# Shaping a nanobody against a reverse transcriptase-like protein

The target was a reverse transcriptase-like protein, or possibly one domain of it. The site lay across a strand and the helical surface beside it.

Target sequence: MIEVYIDGASKGNPGPSGAGVFIKGVQPPVQLSVPLGTMSNHEAEYRALLLALKYCIEHNYSTVSFRTDSQLVERALEKEYAKNKIFAPLLDEALQYIKNFDLFFIKWIPSSQNKVADELARKAILQN

The binder was a nanobody with the starting sequence: EVQLVESGGGLVQAGGSLRLSCVASGITFRYTLLAWYRQPPGNERDWVATIFDGLTFYADSVKGRFTVSRDNAKNTLYLQMNSLEPEDTATYYCWDYDRKIWGQGTLVTVSS

Backbone model:
């Protein structure tokens, strides 16, 4: 099972933001640190999700288990609904990407268990 | 072997426009995570813009003036640079996140 750790981080809300993606179960493990420009922390979490989904599709990782420390993102994916008009289009895009997977799981984890993705996201903030 | 080659740099007056290209050889650009970076003289390499499929992100210093795009048929990444300022003077590099390779760079000089 390929495990995909994602984190979106911002310095301020809104502020300079970054996405961190850490993928285990492939060799070598994937580490992405991607600057996002200025956005809210919640939008950064969605952008990290979208980047990771697209990356998995591009590399034919079709049986995946995602880990996020964002309850907002995890719950939105489980309900397949977001009321906020900024997040709803991002969720809709994520749900379309997810259709390309043979098996897709997502699990909320505490931030203390998401250290590699968090470090990658914070490194990306510094590159803004 | 895979190579990225930037072109389109040159000398331009402030307020002008320039379009940079990055052509890949030895691979086909598809949904590849690609970026533009720049290195001002005597400084570190700074992030400019990222493109991945329909996703684009810009550094605040270039937002509204620069547009990243790509043409998959031509296997080419573009950076359209408008309203150029002397602070945009740098060597511009394309970066492939998947393969972790840089291009050789193309120099842009913006005169006041």
């Amino acid at each position: 099972m390929i495990e995909v750790y994602i984190d979106g981080a911002s310095k301020g809300n809104p502020g300079p933001s970054g996405a961190g993606v850490f993928i285990k179960g492939v060799q070598p493990p994937v580490q992405l640190s991607v600057p996002l420009g200025t956005m809210s922390n919640h939008e950064a979490e969605y952008r990290a999700l979208l980047l990771a989904l697209k990356y998995c599709i591009e590399h034919n990782y079709s049986t995946v288990s995602f880990r996020t420390d964002s309850q907002l993102v995890e719950r939105a994916l489980e309900k397949e609904y977001a009321k906020n008009k900024i997040f709803a289009p991002l969720l809709d895009e994520a749900l379309q990407y997810i259709k390309n997977f043979d098996l897709f799981f997502i699990k909320w984890i505490p931030s203390s268990q998401n250290k590699v993705a968090d470090e990658l996201a914070r490194k990306a903030i510094l590159q803004n | 072997e895979v190579q990225l080659v930037e072109s389109g740099g040159g000398l331009v007056q402030a307020g002008g426009s320039l379009r940079l290209s990055c052509v890949a050889s030895g691979i086909t650009f598809r949904y590849t995570l690609l970026a533009w970076y720049r290195q001002p003289p005597g400084n570190e390499r700074d992030w400019v813009a990222t493109i991945f499929d329909g996703l684009t992100f810009y550094a605040d210093s270039v937002k509204g003036r620069f547009t990243v795009s790509r043409d998959n048929a031509k296997n080419t990444l573009y950076l359209q640079m408008n309203s150029l300022e002397p602070e945009d003077t740098a060597t511009y590099y394309c970066w492939d996140y998947d393969r972790k390779i840089w291009g050789q760079g193309t120099l842009v000089t913006v005169s006041s």

Residues are numbered sequentially along each chain, not by an antibody scheme. The structures and binding effects described here, however plausible, were computed and not measured.

The target strand ran from Q31 to T38, and the neighboring helix displayed R47, L50, L51, K54, Y55, E58 and H59. The nanobody met them with its three binding loops, CDR1, CDR2 and CDR3, while its framework reached toward target Q127. Each trial altered the best design so far, called the working design.

## CDR2 and the neighboring loops

Trial 1 made the replacement D53->S in CDR2, where the aspartate had packed against target K54 and formed a salt bridge with it. The variant was predicted to bind better and became the working design. Serine hydrogen-bonded to both target K54 and E58, and its backbone also bonded to K54. A small, neutral hydroxyl probably suited these opposite charges better than a carboxylate, which attracts one but repels the other.

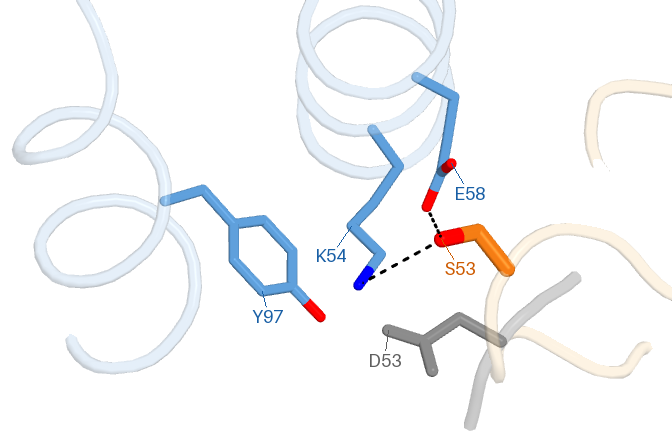
D53->S near target K54, E58 and Y97, with the old side chain in gray, the new one in orange and target residues in blue. The close-ups each come from a single predicted structure, whose polar contacts are dashed; some don't hold up in repeat predictions, and the text doesn't count them.

Trial 2 combined F57->W in CDR2 with Y97->D and D98->N in CDR3. Binder F57 had rested on target L36 and R47, binder Y97 had covered target V34, and D98 had hydrogen-bonded to target Y55. The predicted effect was strongly negative. Tryptophan lay on V34 and L36 instead, D97 only grazed the strand, and N98 found no steady partner. Any of these changes could have contributed.

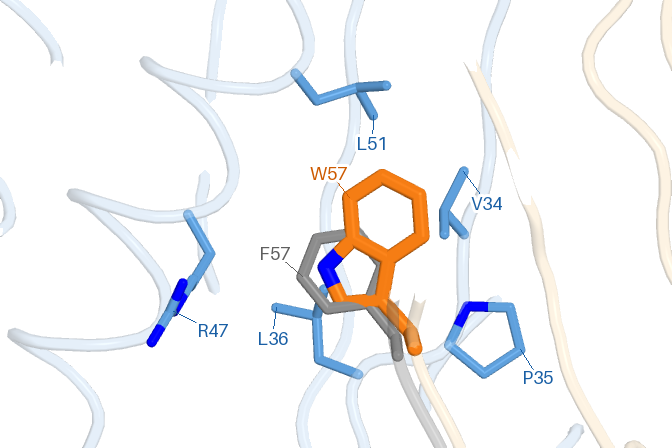
F57->W beside target V34, P35, L36, R47 and L51.

Trial 3 brought together S53->A, F57->P and Y97->L, at the binder positions facing target K54 and E58, L36 and R47, and V34, respectively. The modelled interaction became much weaker. Alanine lost the serine's hydrogen bonds, proline touched only L36, and leucine skimmed the strand. Both polar and nonpolar contacts had thinned, so no single cause could be assigned.

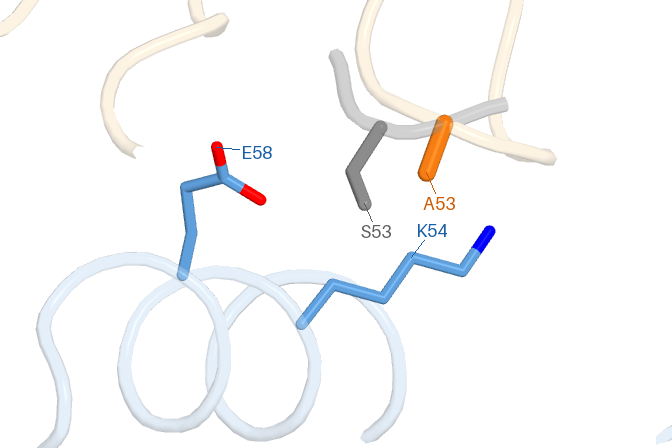
S53->A beside target K54 and E58.

## CDR1 and the helix

In trial 4, Y31->F and L33->Q in CDR1 accompanied D98->A. Binder Y31 had leaned on target E58 and made a backbone hydrogen bond to H59, L33 had touched target L32, and D98 had bonded to target Y55. The combination was computed to be highly unfavorable, and no reliable binding pose emerged. A polar glutamine in a hydrophobic patch was one possible cause, but it was not tested separately.

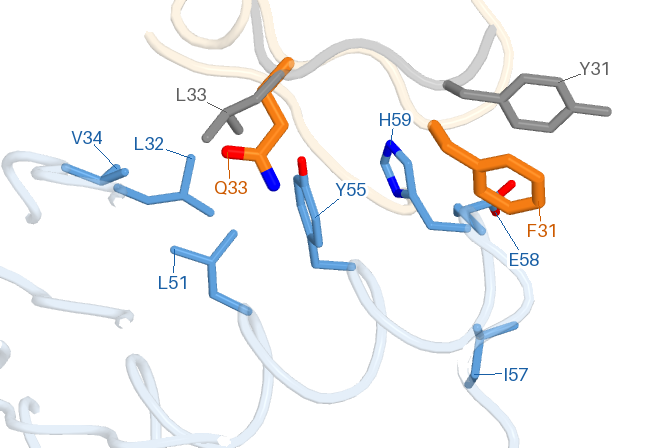
L33->Q and Y31->F laid onto the working design's pose, near target L32, Y55, E58 and H59.

Trial 5 changed only the tyrosine facing target E58 and H59, through Y31->R. This replacement was predicted to be beneficial and was carried forward. Arginine kept the contact with E58 and the backbone hydrogen bond, and also packed against H59. Its positive charge may have complemented E58, although no salt bridge appeared.

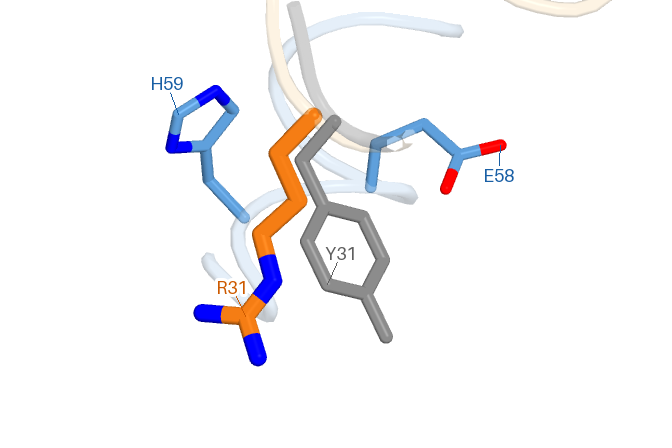
Y31->R beside target E58 and H59.

Trial 6 introduced T56->E at a CDR2 position with no steady target contact. The predicted effect was neutral, and threonine was retained. Glutamate found no partner either, which probably explained why its charge mattered so little.

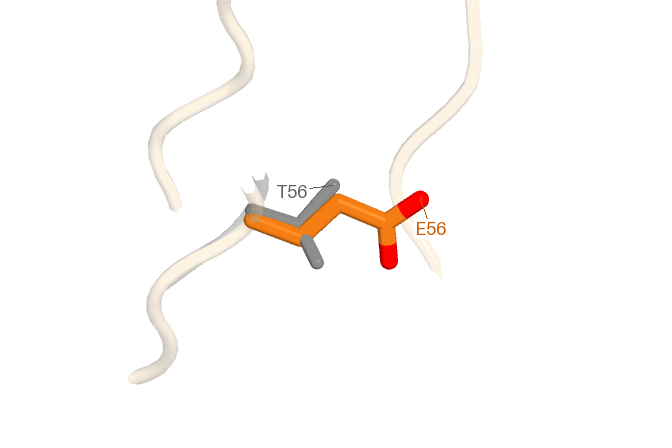
T56->E, with no target residue close enough to be drawn.

Trial 7 combined R31->Q with L55->Y and Y58->K in CDR2. The arginine had lain against target E58 and H59, the leucine against target L51 and K54, and the tyrosine had brushed target L36 and G37. This variant was predicted to bind far worse. Binder Y55 gained hydrogen bonds to target E93 and Y97 but left L51, while Q31 bonded to the backbone of E58 and K58 scarcely reached G37. Binder S53 also lost its backbone bond to K54. Whichever replacement was responsible, new hydrogen bonds had not been enough to compensate.

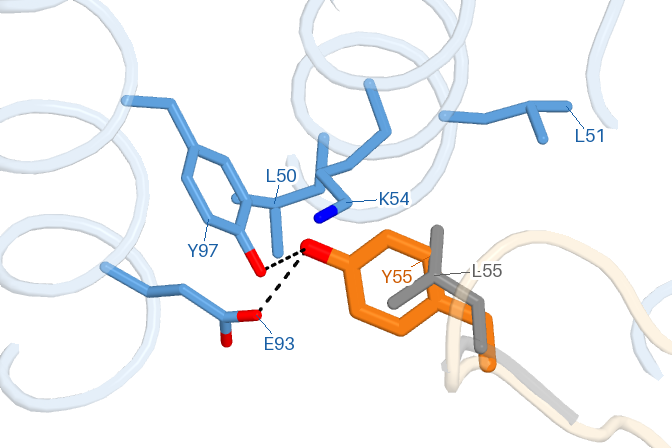
L55->Y among target L50, L51, K54, E93 and Y97.

## Around target Y55 and the strand

Trial 8 tested D98->I, replacing the CDR3 aspartate that packed against and hydrogen-bonded to target Y55. Predicted binding was essentially unchanged, so the aspartate stayed. Isoleucine still packed on Y55, and binder L33 now touched it too. Nonpolar contact apparently could stand in for the hydrogen bond.

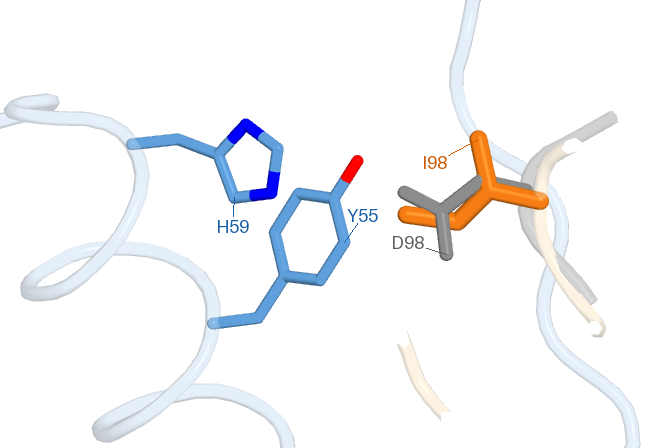
D98->I beside target Y55 and H59.

Trial 9 replaced the same partner of target Y55 through D98->W. The replacement was predicted to be severely deleterious. Tryptophan reached both Y55 and H59, but binder R31 lost its backbone bond to H59 and L33 lost touch with target L32. Since isoleucine had been tolerated, the likely problem was the bulk of the rings displacing nearby contacts.

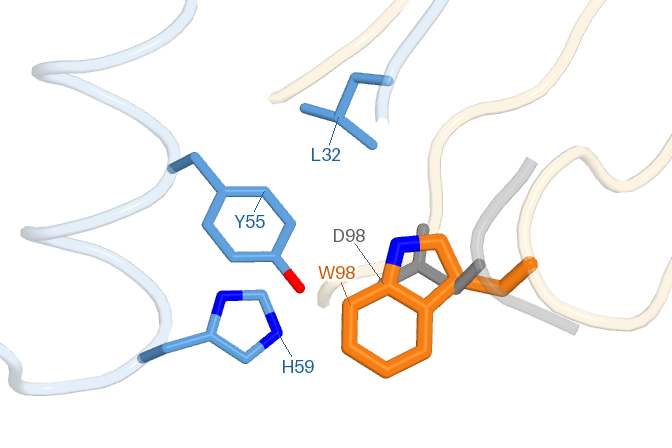
D98->W among target L32, Y55 and H59.

In trial 10, Y97->A removed the binder ring that covered target V34. The modelled interaction was about as strong as before, and the working design kept its tyrosine. Alanine made no steady contact, but binder L33 now packed against V34 and may have compensated. Loss of this ring alone was therefore unlikely to explain trials 2 and 3.

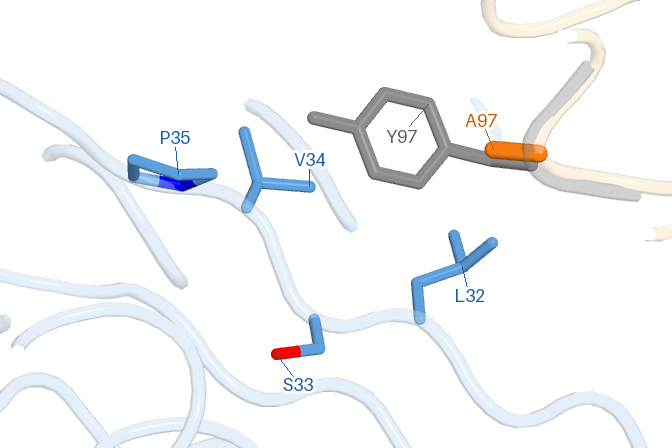
Y97->A beside target L32, S33, V34 and P35.

Trial 11 shortened the CDR1 residue resting on target L32 through L33->V. This was computed to be neutral and was not adopted. Valine touched target L32 and Y55, although binder Y37 and W47 lost contacts with target Q127. The position seemed able to accept a smaller side chain that remained hydrophobic.

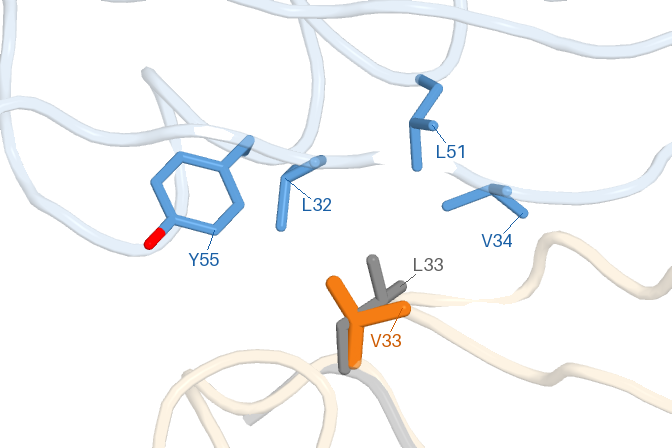
L33->V among target L32, V34, L51 and Y55.

## The CDR2 face and its surroundings

Trial 12 made L55->E, where the binder leucine had packed against target L51 and K54. The variant was predicted to bind worse. Glutamate formed salt bridges with target R47 and K54, but it left L51 and approached the like charge of target E93. Binder S53 also lost a hydrogen bond to K54. These costs probably outweighed the new ion pairs.

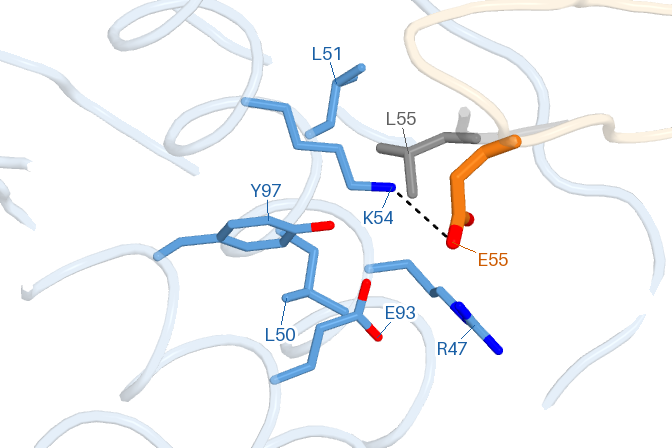
L55->E among target R47, L51, K54 and E93.

Trial 13 introduced T50->P at the start of CDR2, where threonine sat against target V34. The predicted effect was sharply negative, with no dependable pose for the complex. Proline restricts the backbone and lacks an amide hydrogen, so it may have distorted the strand supporting the loop.

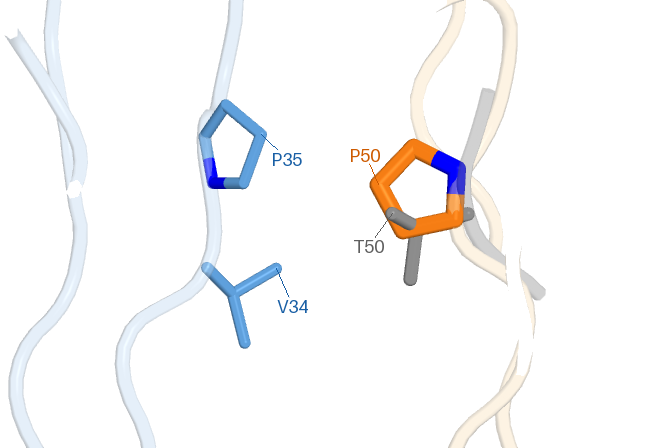
T50->P beside target V34 and P35.

In trial 14, S53->T added a methyl group to the binder residue that bonded to target K54 and E58. The replacement was computed to be unfavorable. Threonine still touched both and kept a hydrogen bond to K54, but the bond to E58 and the backbone bond disappeared. Its branching probably hindered the placement of the hydroxyl.

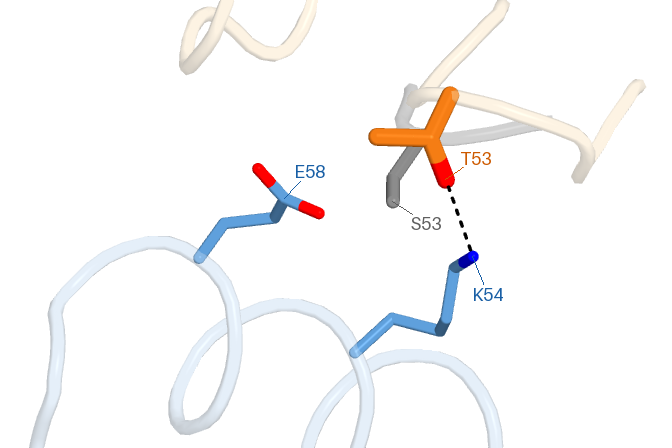
S53->T beside target K54 and E58.

Trial 15 returned to the threonine against target V34, with T50->D. The modelled interaction weakened greatly, and again no trustworthy pose was found. Burying a carboxylate against valine would be costly. Together with the proline result, this suggested a position sensitive to both charge and backbone shape.

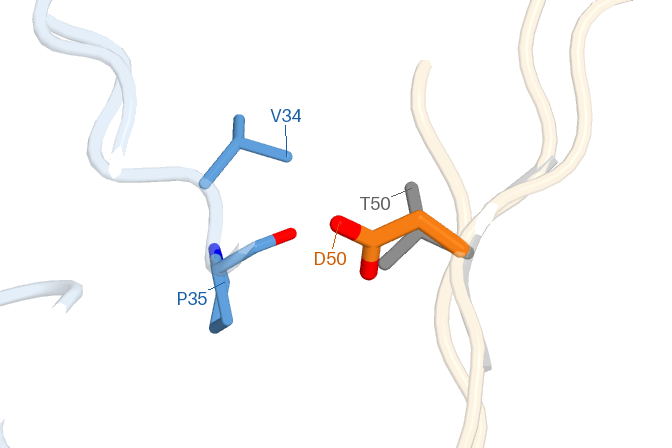
T50->D laid onto the working design's pose, beside target V34 and P35.

Trial 16 tried S53->R at the serine between target K54 and E58. This variant was predicted to bind much worse. Arginine formed a salt bridge with E58 and kept the backbone bond to K54, but lost the hydroxyl's hydrogen bonds. Like the original aspartate, it favored one charge while opposing the other, and its size may have added crowding.

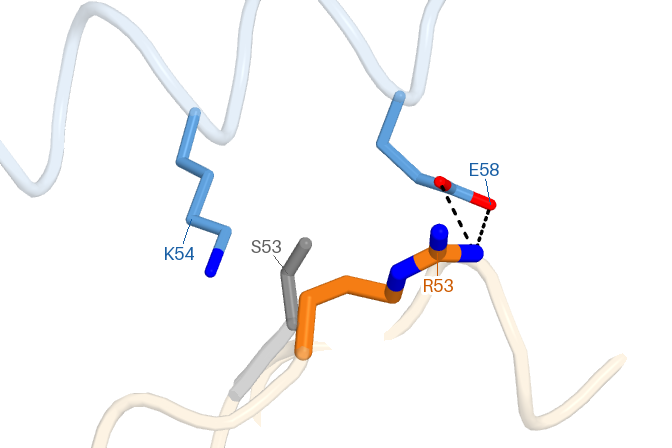
S53->R beside target K54 and E58.

Trial 17 combined F29->L and R30->K in CDR1 with F52->L in CDR2. Binder F29 had made no steady contact, R30 had grazed target E58, and F52 had packed against target K54, Y55 and E58. The predicted effect was positive, and all three replacements were kept. L52 held the same partners, while L29 and K30 had no steady ones. Binder L33 gained contact with target Y55, D60 packed on target T38, and D98 bonded to target H59, which R31 released. The smaller leucine may have let the surfaces settle together, but the contacts did not establish which replacement helped.

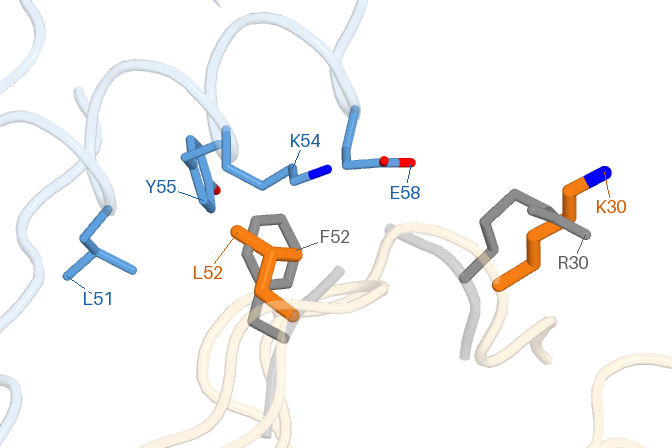
F52->L and R30->K near target L51, K54, Y55 and E58.

## What the target favored

The best design overall carried F29->L, R30->K, Y31->R, F52->L and D53->S. It was predicted to bind far better than the starting nanobody, with a confidently modelled interface.

Final sequence: EVQLVESGGGLVQAGGSLRLSCVASGITLKRTLLAWYRQPPGNERDWVATILSGLTFYADSVKGRFTVSRDNAKNTLYLQMNSLEPEDTATYYCWDYDRKIWGQGTLVTVSS

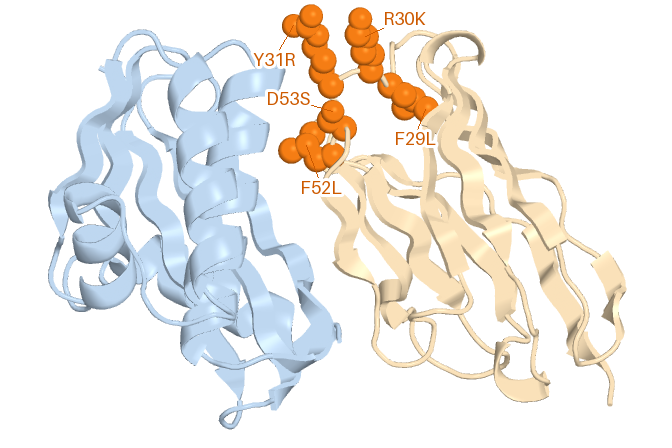
The final complex, with the target in pale blue, the binder in pale orange and side chains differing from the start as orange spheres.

The predictions favored hydrophobic cover for the strand and the adjoining helix: leucine or valine at binder position 33 against target L32, threonine at 50 against V34, and leucine at 55 against L51. Binder L52 lay on target Y55, and F57 on L36 and R47, though neither position was varied alone. Framework Y37, W47 and D60, never replaced, held target Q127, P35 and T38, respectively.

On the charged face of the helix, the predictions favored a small hydroxyl at binder position 53, between target K54 and E58, and arginine at 31 beside E58. Position 98 accepted aspartate or isoleucine against target Y55, while 56 and 97 tolerated the single replacements tried. The choices to avoid were proline or aspartate at 50, branching or charge at 53, glutamate at 55 and tryptophan at 98. At this site, a side chain that fitted its whole neighborhood was predicted to serve better than one that merely added a salt bridge.